# Substitutions in a Nanobody Against UPF0225 Protein YchJ

Target, UPF0225 protein YchJ from *Nitrosophilus labii* (possibly one domain of it): MAPDALTLMKSRYCAYATGKVHYIIKTTHPDNSDYTEDTKRWKEDIALFCKNTDFLKLTVLQFIDGKEEAYVTFSAILSSGELKEKSRFLKKDGKWLYVDGEFN

Starting nanobody, numbered sequentially along the chain: QVQLQESGGGLVQPGGSLRLSCAASGSPPLFLVMGWYRQAPGKQREQVATISYGGSTNYADSVKGRFTISRDNAKNTVYLQMNSLKPEDTAVYYCNALYLISGFNLRRSWGQGTQVTVSS

A model of the two together, with the target as the first chain:
């Protein structure tokens, strides 16, 4: 259980890098556009992403903490290219979960 | 929203060749995997071949050695070279792309399909 959104974001990056598909599902907020209760295809897609991608570097650019809502801006260097994102996190039942983001 | 457009299908005799193309359009940040699936009448859609951004390929056993998938990352286009075609290859061939949007969220897009008919 991550103590804040920054820790959650870093743990999710590591989970993608090591193929921990169930961790990604578990830490995704129900408002996320990929969220589905029938998770079969979702898990397969995450696994395929992890298998076909090398996660080379993570740089945290900004962390805006909050009691119930938080934001982390980061740059990730993947084998497929660089991705910069401002990610939004919400607290639900005492747990931080990833909701959505936008590319920078 | 990635949009996929297949081309190159048609009618061919057994032993012949066809080359399918699938061009992706839209403004996706990163394509991860592109590929070809096929569906014959009365059967479920099956994977034929996939290729990752880095060039790693997978083939169905039924097409290994006869079909070759390739991609041109600059054009966001994937190709399927189909040689030594058999009547069993008759199907609608669908292009598929798995790509990232924000948050490492994933989307799949499918093409409308192109008919391949192998008939003597």
């Amino acid at each position: 259980m991550a103590p804040d959104a920054l820790t959650l974001m870093k743990s999710r990056y590591c989970a993608y890098a090591t193929g921990k598909v169930h961790y990604i599902i578990k830490t995704t907020h129900p408002d996320n556009s990929d969220y589905t209760e029938d998770t079969k295809r979702w898990k397969e897609d995450i696994a395929l992403f992890c298998k076909n991608t090398d996660f080379l570097k993570l740089t945290v650019l900004q962390f805006i903490d909050g009691k119930e809502e938080a934001y982390v801006t980061f740059s990730a260097i993947l084998s497929s290219g660089e991705l910069k994102e401002k990610s939004r996190f919400l607290k639900k039942d005492g747990k931080w979960l990833y909701v959505d983001g936008e590319f920078n | 929203q990635v949009q996929l457009q297949e081309s190159g299908g048609g009618l061919v005799q057994p032993g012949g060749s066809l080359r399918l193309s699938c061009a992706a359009s839209g403004s996706p940040p990163l394509f991860l995997v592109m590929g070809w699936y096929r569906q014959a009448p009365g059967k479920q859609r099956e994977q034929v071949a996939t290729i990752s951004y880095g060039g790693s390929t997978n083939y169905a056993d039924s097409v290994k050695g006869r079909f070759t998938i390739s991609r041109d990352n600059a054009k966001n286009t994937v190709y399927l070279q189909m040689n030594s075609l058999k009547p069993e290859d008759t199907a609608v061939y669908y292009c598929n792309a798995l790509y990232l949007i924000s948050g490492f969220n994933l989307r799949r897009s499918w093409g409308q399909g192109t008919q391949v008919t192998v008939s003597s």

No binder described here was ever made or tested; the structures are computed, and the effects on binding are predictions.

Round 1. Predicted annotation for G54R, in CDR2 of the starting design: affinity-enhancing. The binder's G54 had no steady contact with the target. In the model, R54 formed a salt bridge with the target's D54, hydrogen-bonded through its side chain to the backbone of N52, and packed against N52. A positive side chain beside an acidic residue is a plausible reason for the gain. G54R was carried forward as the current lead.

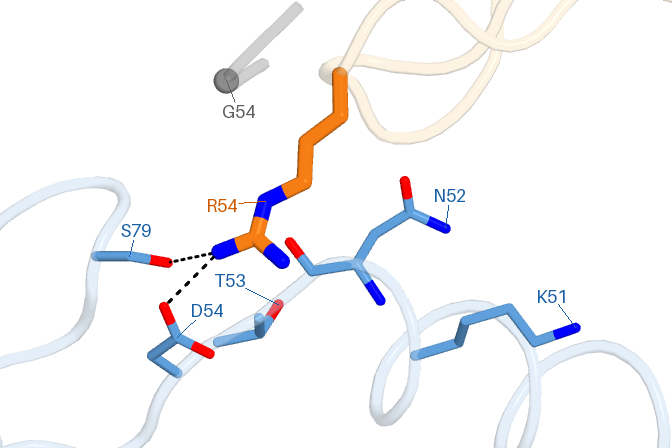
G54R with target residues K51, N52, T53, D54 and S79; the old side chain is gray, the new one orange and the target's residues blue. In every panel, a dashed line is a polar contact in that particular model; the description keeps to bonds found in a majority of the models.

Round 2. S52Y and R54Q in CDR2, together with L98T in CDR3, may render the binder about as potent at binding the target as the current lead, by prediction. Y52 packed against the target's N52, where S52 had hydrogen-bonded to it. Q54 made only marginal contact and lost the salt bridge to D54, while T98 gave up the packing of L98 on D45. Elsewhere, the binder's F104 gained packing on F74, and the backbone of G103 gained a hydrogen bond to Y16. Gains and losses may have offset each other, but the three substitutions cannot be separated. The lead was unchanged.

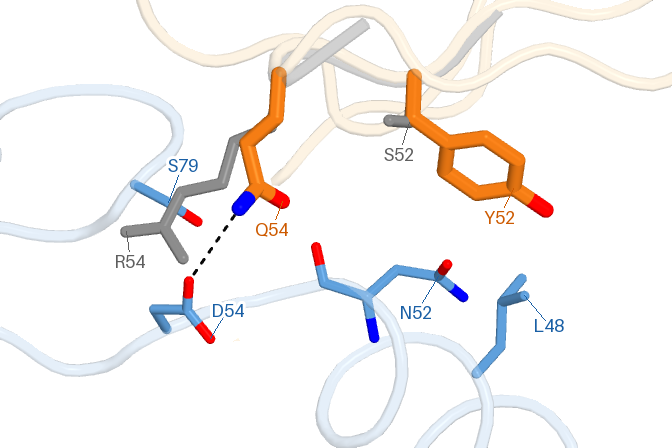
R54Q and S52Y near target residues L48, N52, D54 and S79, with the old binder laid onto the new pose.

Round 3. The mutant carrying Y53H and R54I in CDR2 and L106F in CDR3 should bind the target about as the current lead does, according to the prediction. H53 hydrogen-bonded to the backbone of the target's N52, where Y53 had made only slight contact. I54 still packed on N52 but, being uncharged, lost the salt bridge to D54. F106 kept its backbone hydrogen bond to D34 and its packing on D45, and added I46 and F49. The larger nonpolar surface at 106 may have helped to balance the lost charge pairing. The lead stayed as it was.

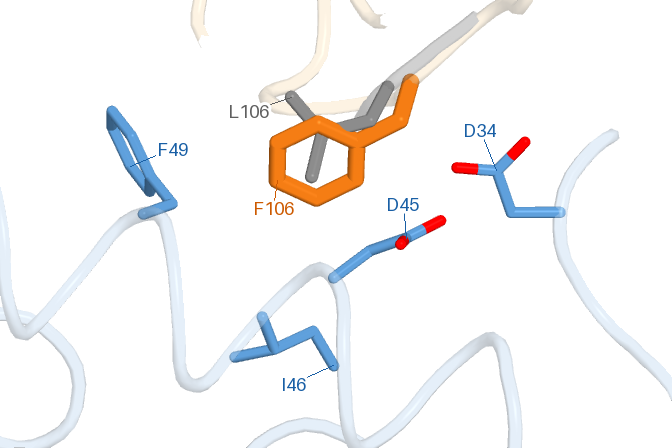
L106F with target residues D34, D45, I46 and F49.

Round 4. Predicted annotation for L100M, S102L and G103E, all in CDR3: strongly affinity-reducing. M100 kept the packing on the target's F49 and added L78. L102 packed on E85, G101, E102 and F103, but lost the hydrogen bond that the side chain of S102 had made to the backbone of G101. E103 formed a salt bridge with R12, packed on Y98 and kept its backbone hydrogen bond to E85. The contacts gained do not explain so large a fall. The lost polar contact at 102 may have contributed, though no single substitution can be blamed. The lead was kept.

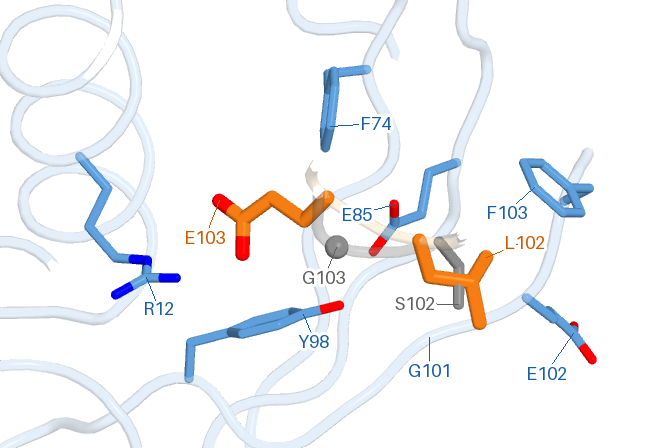
G103E and S102L with target residues R12, F74, E85, Y98, G101, E102 and F103.

Round 5. L32F in CDR1, with F104M and R107K in CDR3, may render the binder far less potent at binding the target than the current lead, by prediction. F32 kept F49 but lost L48 and N52. M104 lost F49 and L83, two of the target residues on which F104 had packed, while gaining F74 and L78. R107 had held D34 by a salt bridge and S33 by a hydrogen bond; K107, though also positive, scarcely met D34. Weaker pairing with that acidic residue is one likely contributor among three changes. The lead did not move.

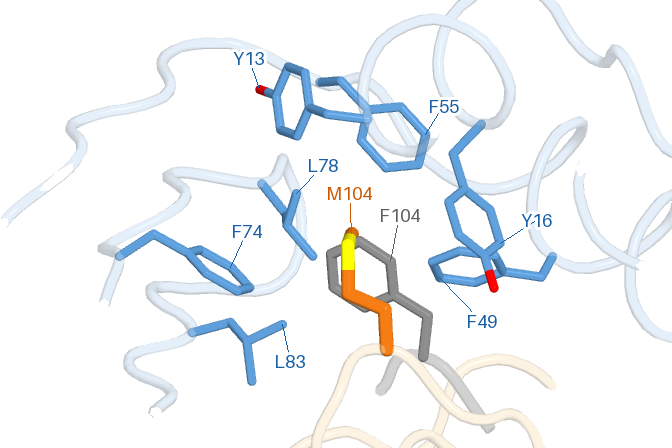
F104M with target residues Y13, Y16, F49, F55, F74, L78 and L83.

Round 6. The mutant carrying N58D in CDR2 and I101V and N105Q in CDR3 should bind the target more avidly than the current lead, according to the prediction. Residue 58 had no steady target contact before or after, and residue 101 stayed at the margin of F103. Q105 kept the hydrogen bond to N32 and the packing on D34, exchanging a hydrogen bond to S33 for one to D34. The binder's F104 also gained Y13 and F74, although R108 lost its salt bridge with D45. Glutamine retains the amide of asparagine on a longer side chain, which may suit this polar patch, but the gain belongs to the group. All three substitutions joined G54R in the new current lead.

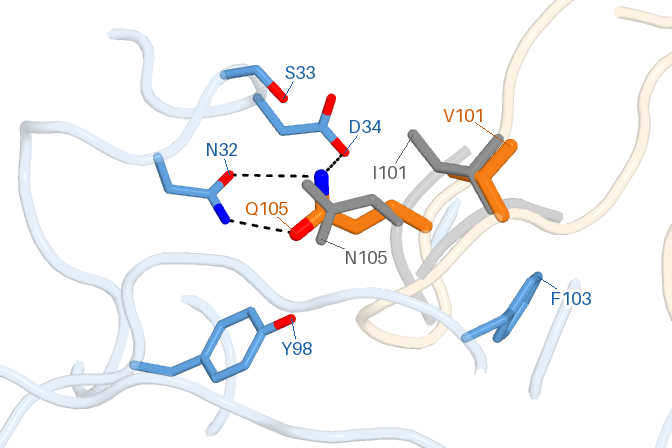
N105Q and I101V with target residues N32, S33, D34, Y98 and F103.

Round 7. Predicted annotation for L106Q, in CDR3: affinity-reducing. L106 had packed against the target's D45; Q106 instead hydrogen-bonded through its side chain to the backbone of D45. In CDR1, P29 lost L83, L30 lost F49 and L32 lost L48. Replacing a nonpolar side chain with a polar one probably cost more than the new hydrogen bond returned. The lead was retained.

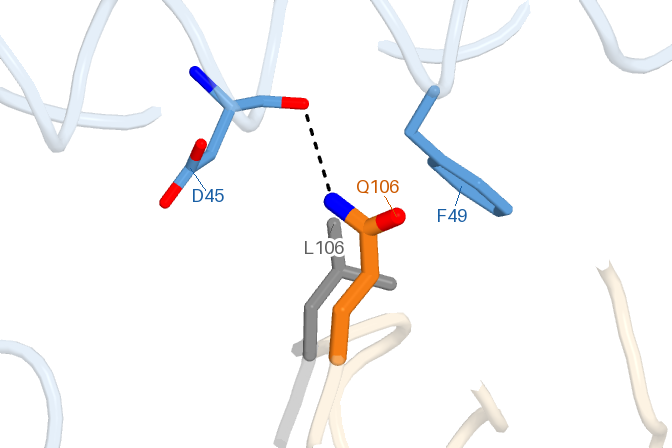
L106Q with target residues D45 and F49.

Round 8. Y53Q in CDR2, with L100Y and Q105Y in CDR3, may render the binder far less potent at binding the target than the current lead, by prediction. In the lead, Y53 packed on S80, L100 packed on F49, and Q105 hydrogen-bonded to N32 and D34. The model could not place the mutant reliably, so its new contacts cannot be read. Q105Y did remove an amide from a polar site, but whether that drove the fall is unknown. The lead remained.

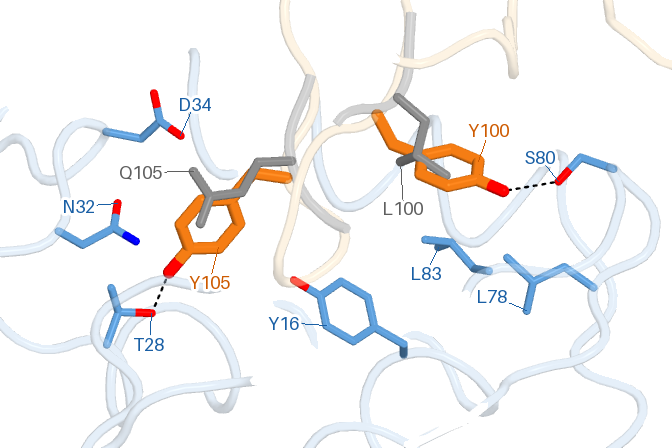
Q105Y and L100Y, shown with target residues Y16, T28, N32, D34, L78, S80 and L83.

Round 9. The L30I mutant, changed in CDR1, should bind the target less avidly than the current lead, according to the prediction. L30 had packed on F49 and S80; I30 kept only S80. Nearby, P29 lost L83 and F103, and S52 lost its hydrogen bond to N52. Leucine and isoleucine are equally nonpolar, so the different branching of the side chain is the likelier cause. The lead was not replaced.

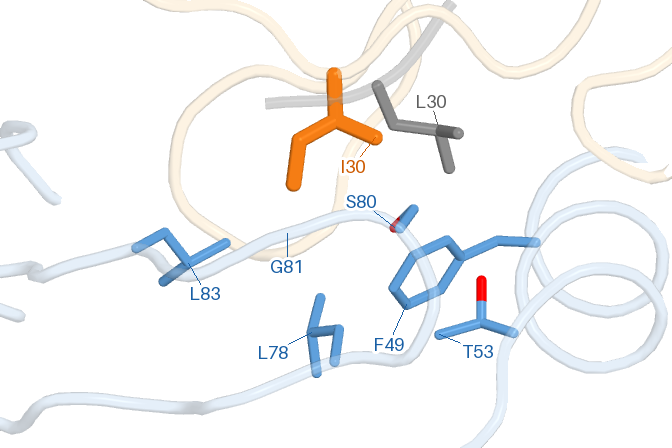
L30I with target residues F49, T53, L78, S80, G81 and L83.

Round 10. Predicted annotation for R54Y in CDR2 with F104W and R107E in CDR3: strongly affinity-reducing. Y54 packed on S79 but lost the salt bridge to the target's D54 and the contacts with K51 and N52. W104 kept most of the aromatic and nonpolar contacts of F104, lost Y13, and gained Y98. E107 had no steady contact, where R107 had paired with D34. Placing a negative charge near D34 was probably unfavorable, but the shares of the three substitutions remain unknown. The lead stood.

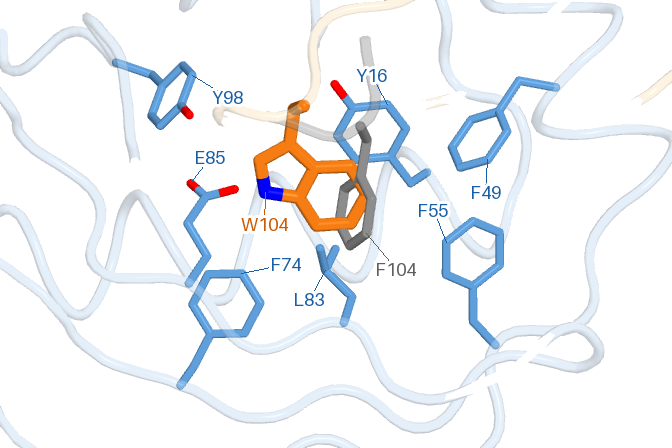
F104W with target residues Y16, F49, F55, F74, L83, E85 and Y98.

Round 11. R54S, a lone change in CDR2, may render the binder far less potent at binding the target than the current lead, by prediction. R54 had formed a salt bridge with D54, packed on N52 and hydrogen-bonded through its side chain to the backbone of K51 and N52. S54 made no steady contact. Losing the charge cannot be the whole account, because R54Q and R54I lost it too and came out level, albeit in groups and on an earlier lead. Serine's short side chain, which reached nothing, may be the difference. The lead was unaltered.

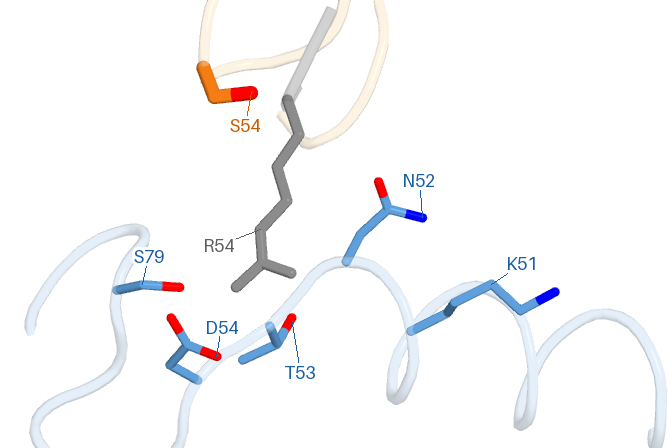
R54S with target residues K51, N52, T53, D54 and S79.

Round 12. The P29I mutant, changed in CDR1, should bind the target less avidly than the current lead, according to the prediction. P29 had packed on L83 and F103; I29 kept L83 alone. S52 also lost its hydrogen bond to N52, and R54 lost one to the backbone of K51. Isoleucine is nonpolar too, so hydrophobicity alone does not account for the loss; proline's rigidity may matter. The lead carried on.

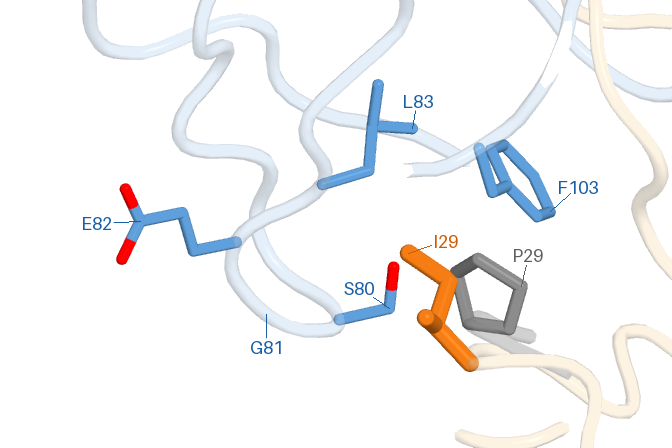
P29I with target residues S80, G81, E82, L83 and F103.

Round 13. Predicted annotation for P29R in CDR1, R54D in CDR2 and G103L in CDR3: strongly affinity-reducing. R29 kept F103 but lost L83. The binder's D54 lost every steady contact of R54. L103 packed on Y13, F74, L78 and L83, yet kept only the backbone hydrogen bond to E85, losing those to Y16 and Y98. An acidic side chain near the target's own D54 would be expected to repel it, but the result belongs to all three substitutions. The lead persisted.

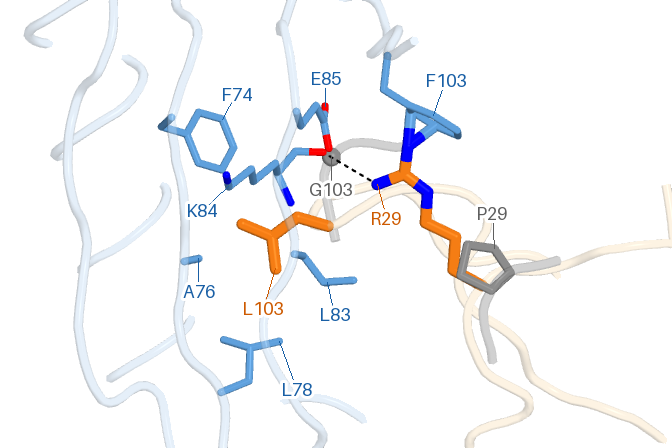
G103L and P29R near target residues F74, A76, L78, L83, K84, E85 and F103, with the old binder laid onto the new pose.

Round 14. P29S in CDR1, with L100F and R107V in CDR3, may render the binder far less potent at binding the target than the current lead, by prediction. P29 had packed on L83 and F103, L100 on F49, and R107 had paired with D34. The mutant's placement was too uncertain to interpret. Valine cannot supply the positive charge that met D34, which may be part of the loss. The lead held its place.

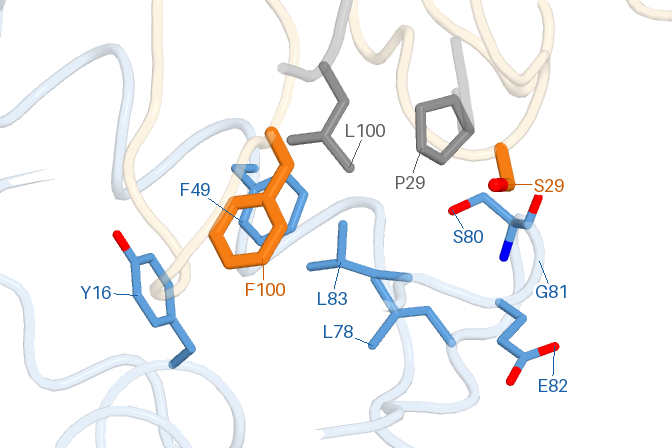
L100F and P29S, shown with target residues Y16, F49, L78, S80, G81, E82 and L83.

Round 15. The G103A mutant, changed in CDR3, should bind the target less avidly than the current lead, according to the prediction. The backbone of G103 had hydrogen-bonded to Y16, E85 and Y98; A103 kept only E85, while its side chain packed on F74, L83 and E85. In CDR1, L30 lost F49, and L32 lost L48 and N52. Even a small side chain seems to take up room needed here. The lead was maintained.

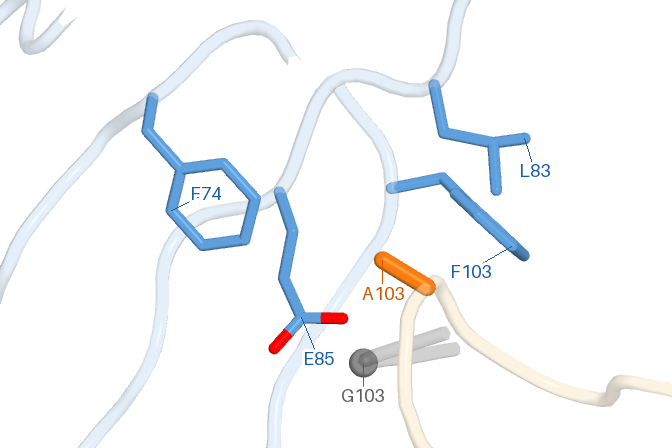
G103A near target residues F74, L83, E85 and F103, with the old binder laid onto the new pose.

Round 16. Predicted annotation for V33Y in CDR1, S52T in CDR2 and S102E in CDR3: strongly affinity-reducing. Y33, like V33, only grazed L48. T52 lost the hydrogen bond to N52. E102 exchanged the side-chain hydrogen bond to the backbone of G101 for one to the backbone of F103, and packed on the target's E85 and E102. Like charges brought together there may have been costly, though the substitutions were not separated. The lead was again kept.

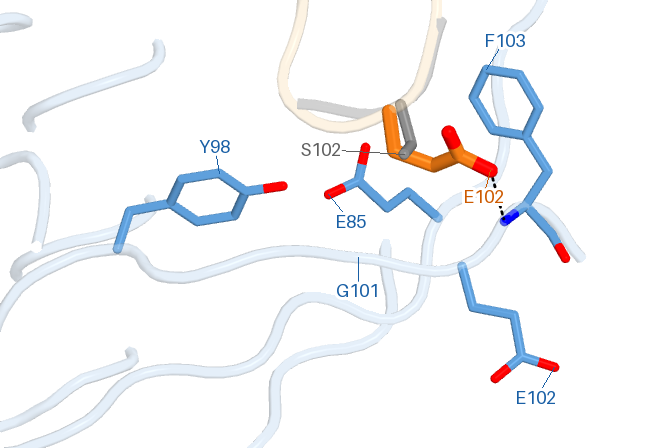
S102E with target residues E85, Y98, G101, E102 and F103.

The best design overall was therefore the lead from round 6, carrying G54R, N58D, I101V and N105Q. It was predicted to bind far better than the starting nanobody, and its modelled interface was confident.

Final design: QVQLQESGGGLVQPGGSLRLSCAASGSPPLFLVMGWYRQAPGKQREQVATISYRGSTDYADSVKGRFTISRDNAKNTVYLQMNSLKPEDTAVYYCNALYLVSGFQLRRSWGQGTQVTVSS

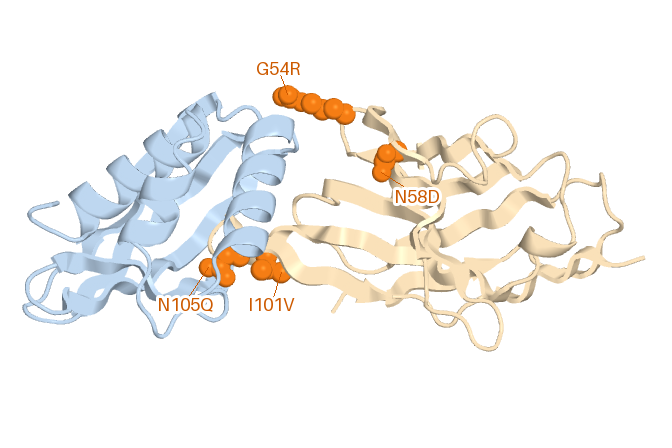
The whole final complex, with the target pale blue, the binder pale orange and the side chains that differ from the start shown as orange spheres.

For this target, the predictions favor a nonpolar core edged with well-placed charge. At binder position 54, they favor a long, positive side chain that reaches the target's N52 and D54. Serine alone was much worse, whereas glutamine and isoleucine came out level within groups, so arginine is favored but not shown to be essential. Position 103 favors glycine: alanine alone was worse, and the groups with glutamate or leucine were far worse. Positions 29 and 30 favor proline and leucine over isoleucine, and position 106 favors a nonpolar side chain over glutamine.

Other lessons are less certain, because they rest on grouped substitutions. Phenylalanine at 104, against the target's aromatic and nonpolar pocket, and arginine at 107, facing D34, were never improved upon. Serine at 102 and leucine at 100 also appear worth keeping, and an amide at 105 seems to suit N32 and D34. The predictions advise against acidic side chains near the target's D34, D54 and E85, and against judging a substitution by the number of contacts it adds.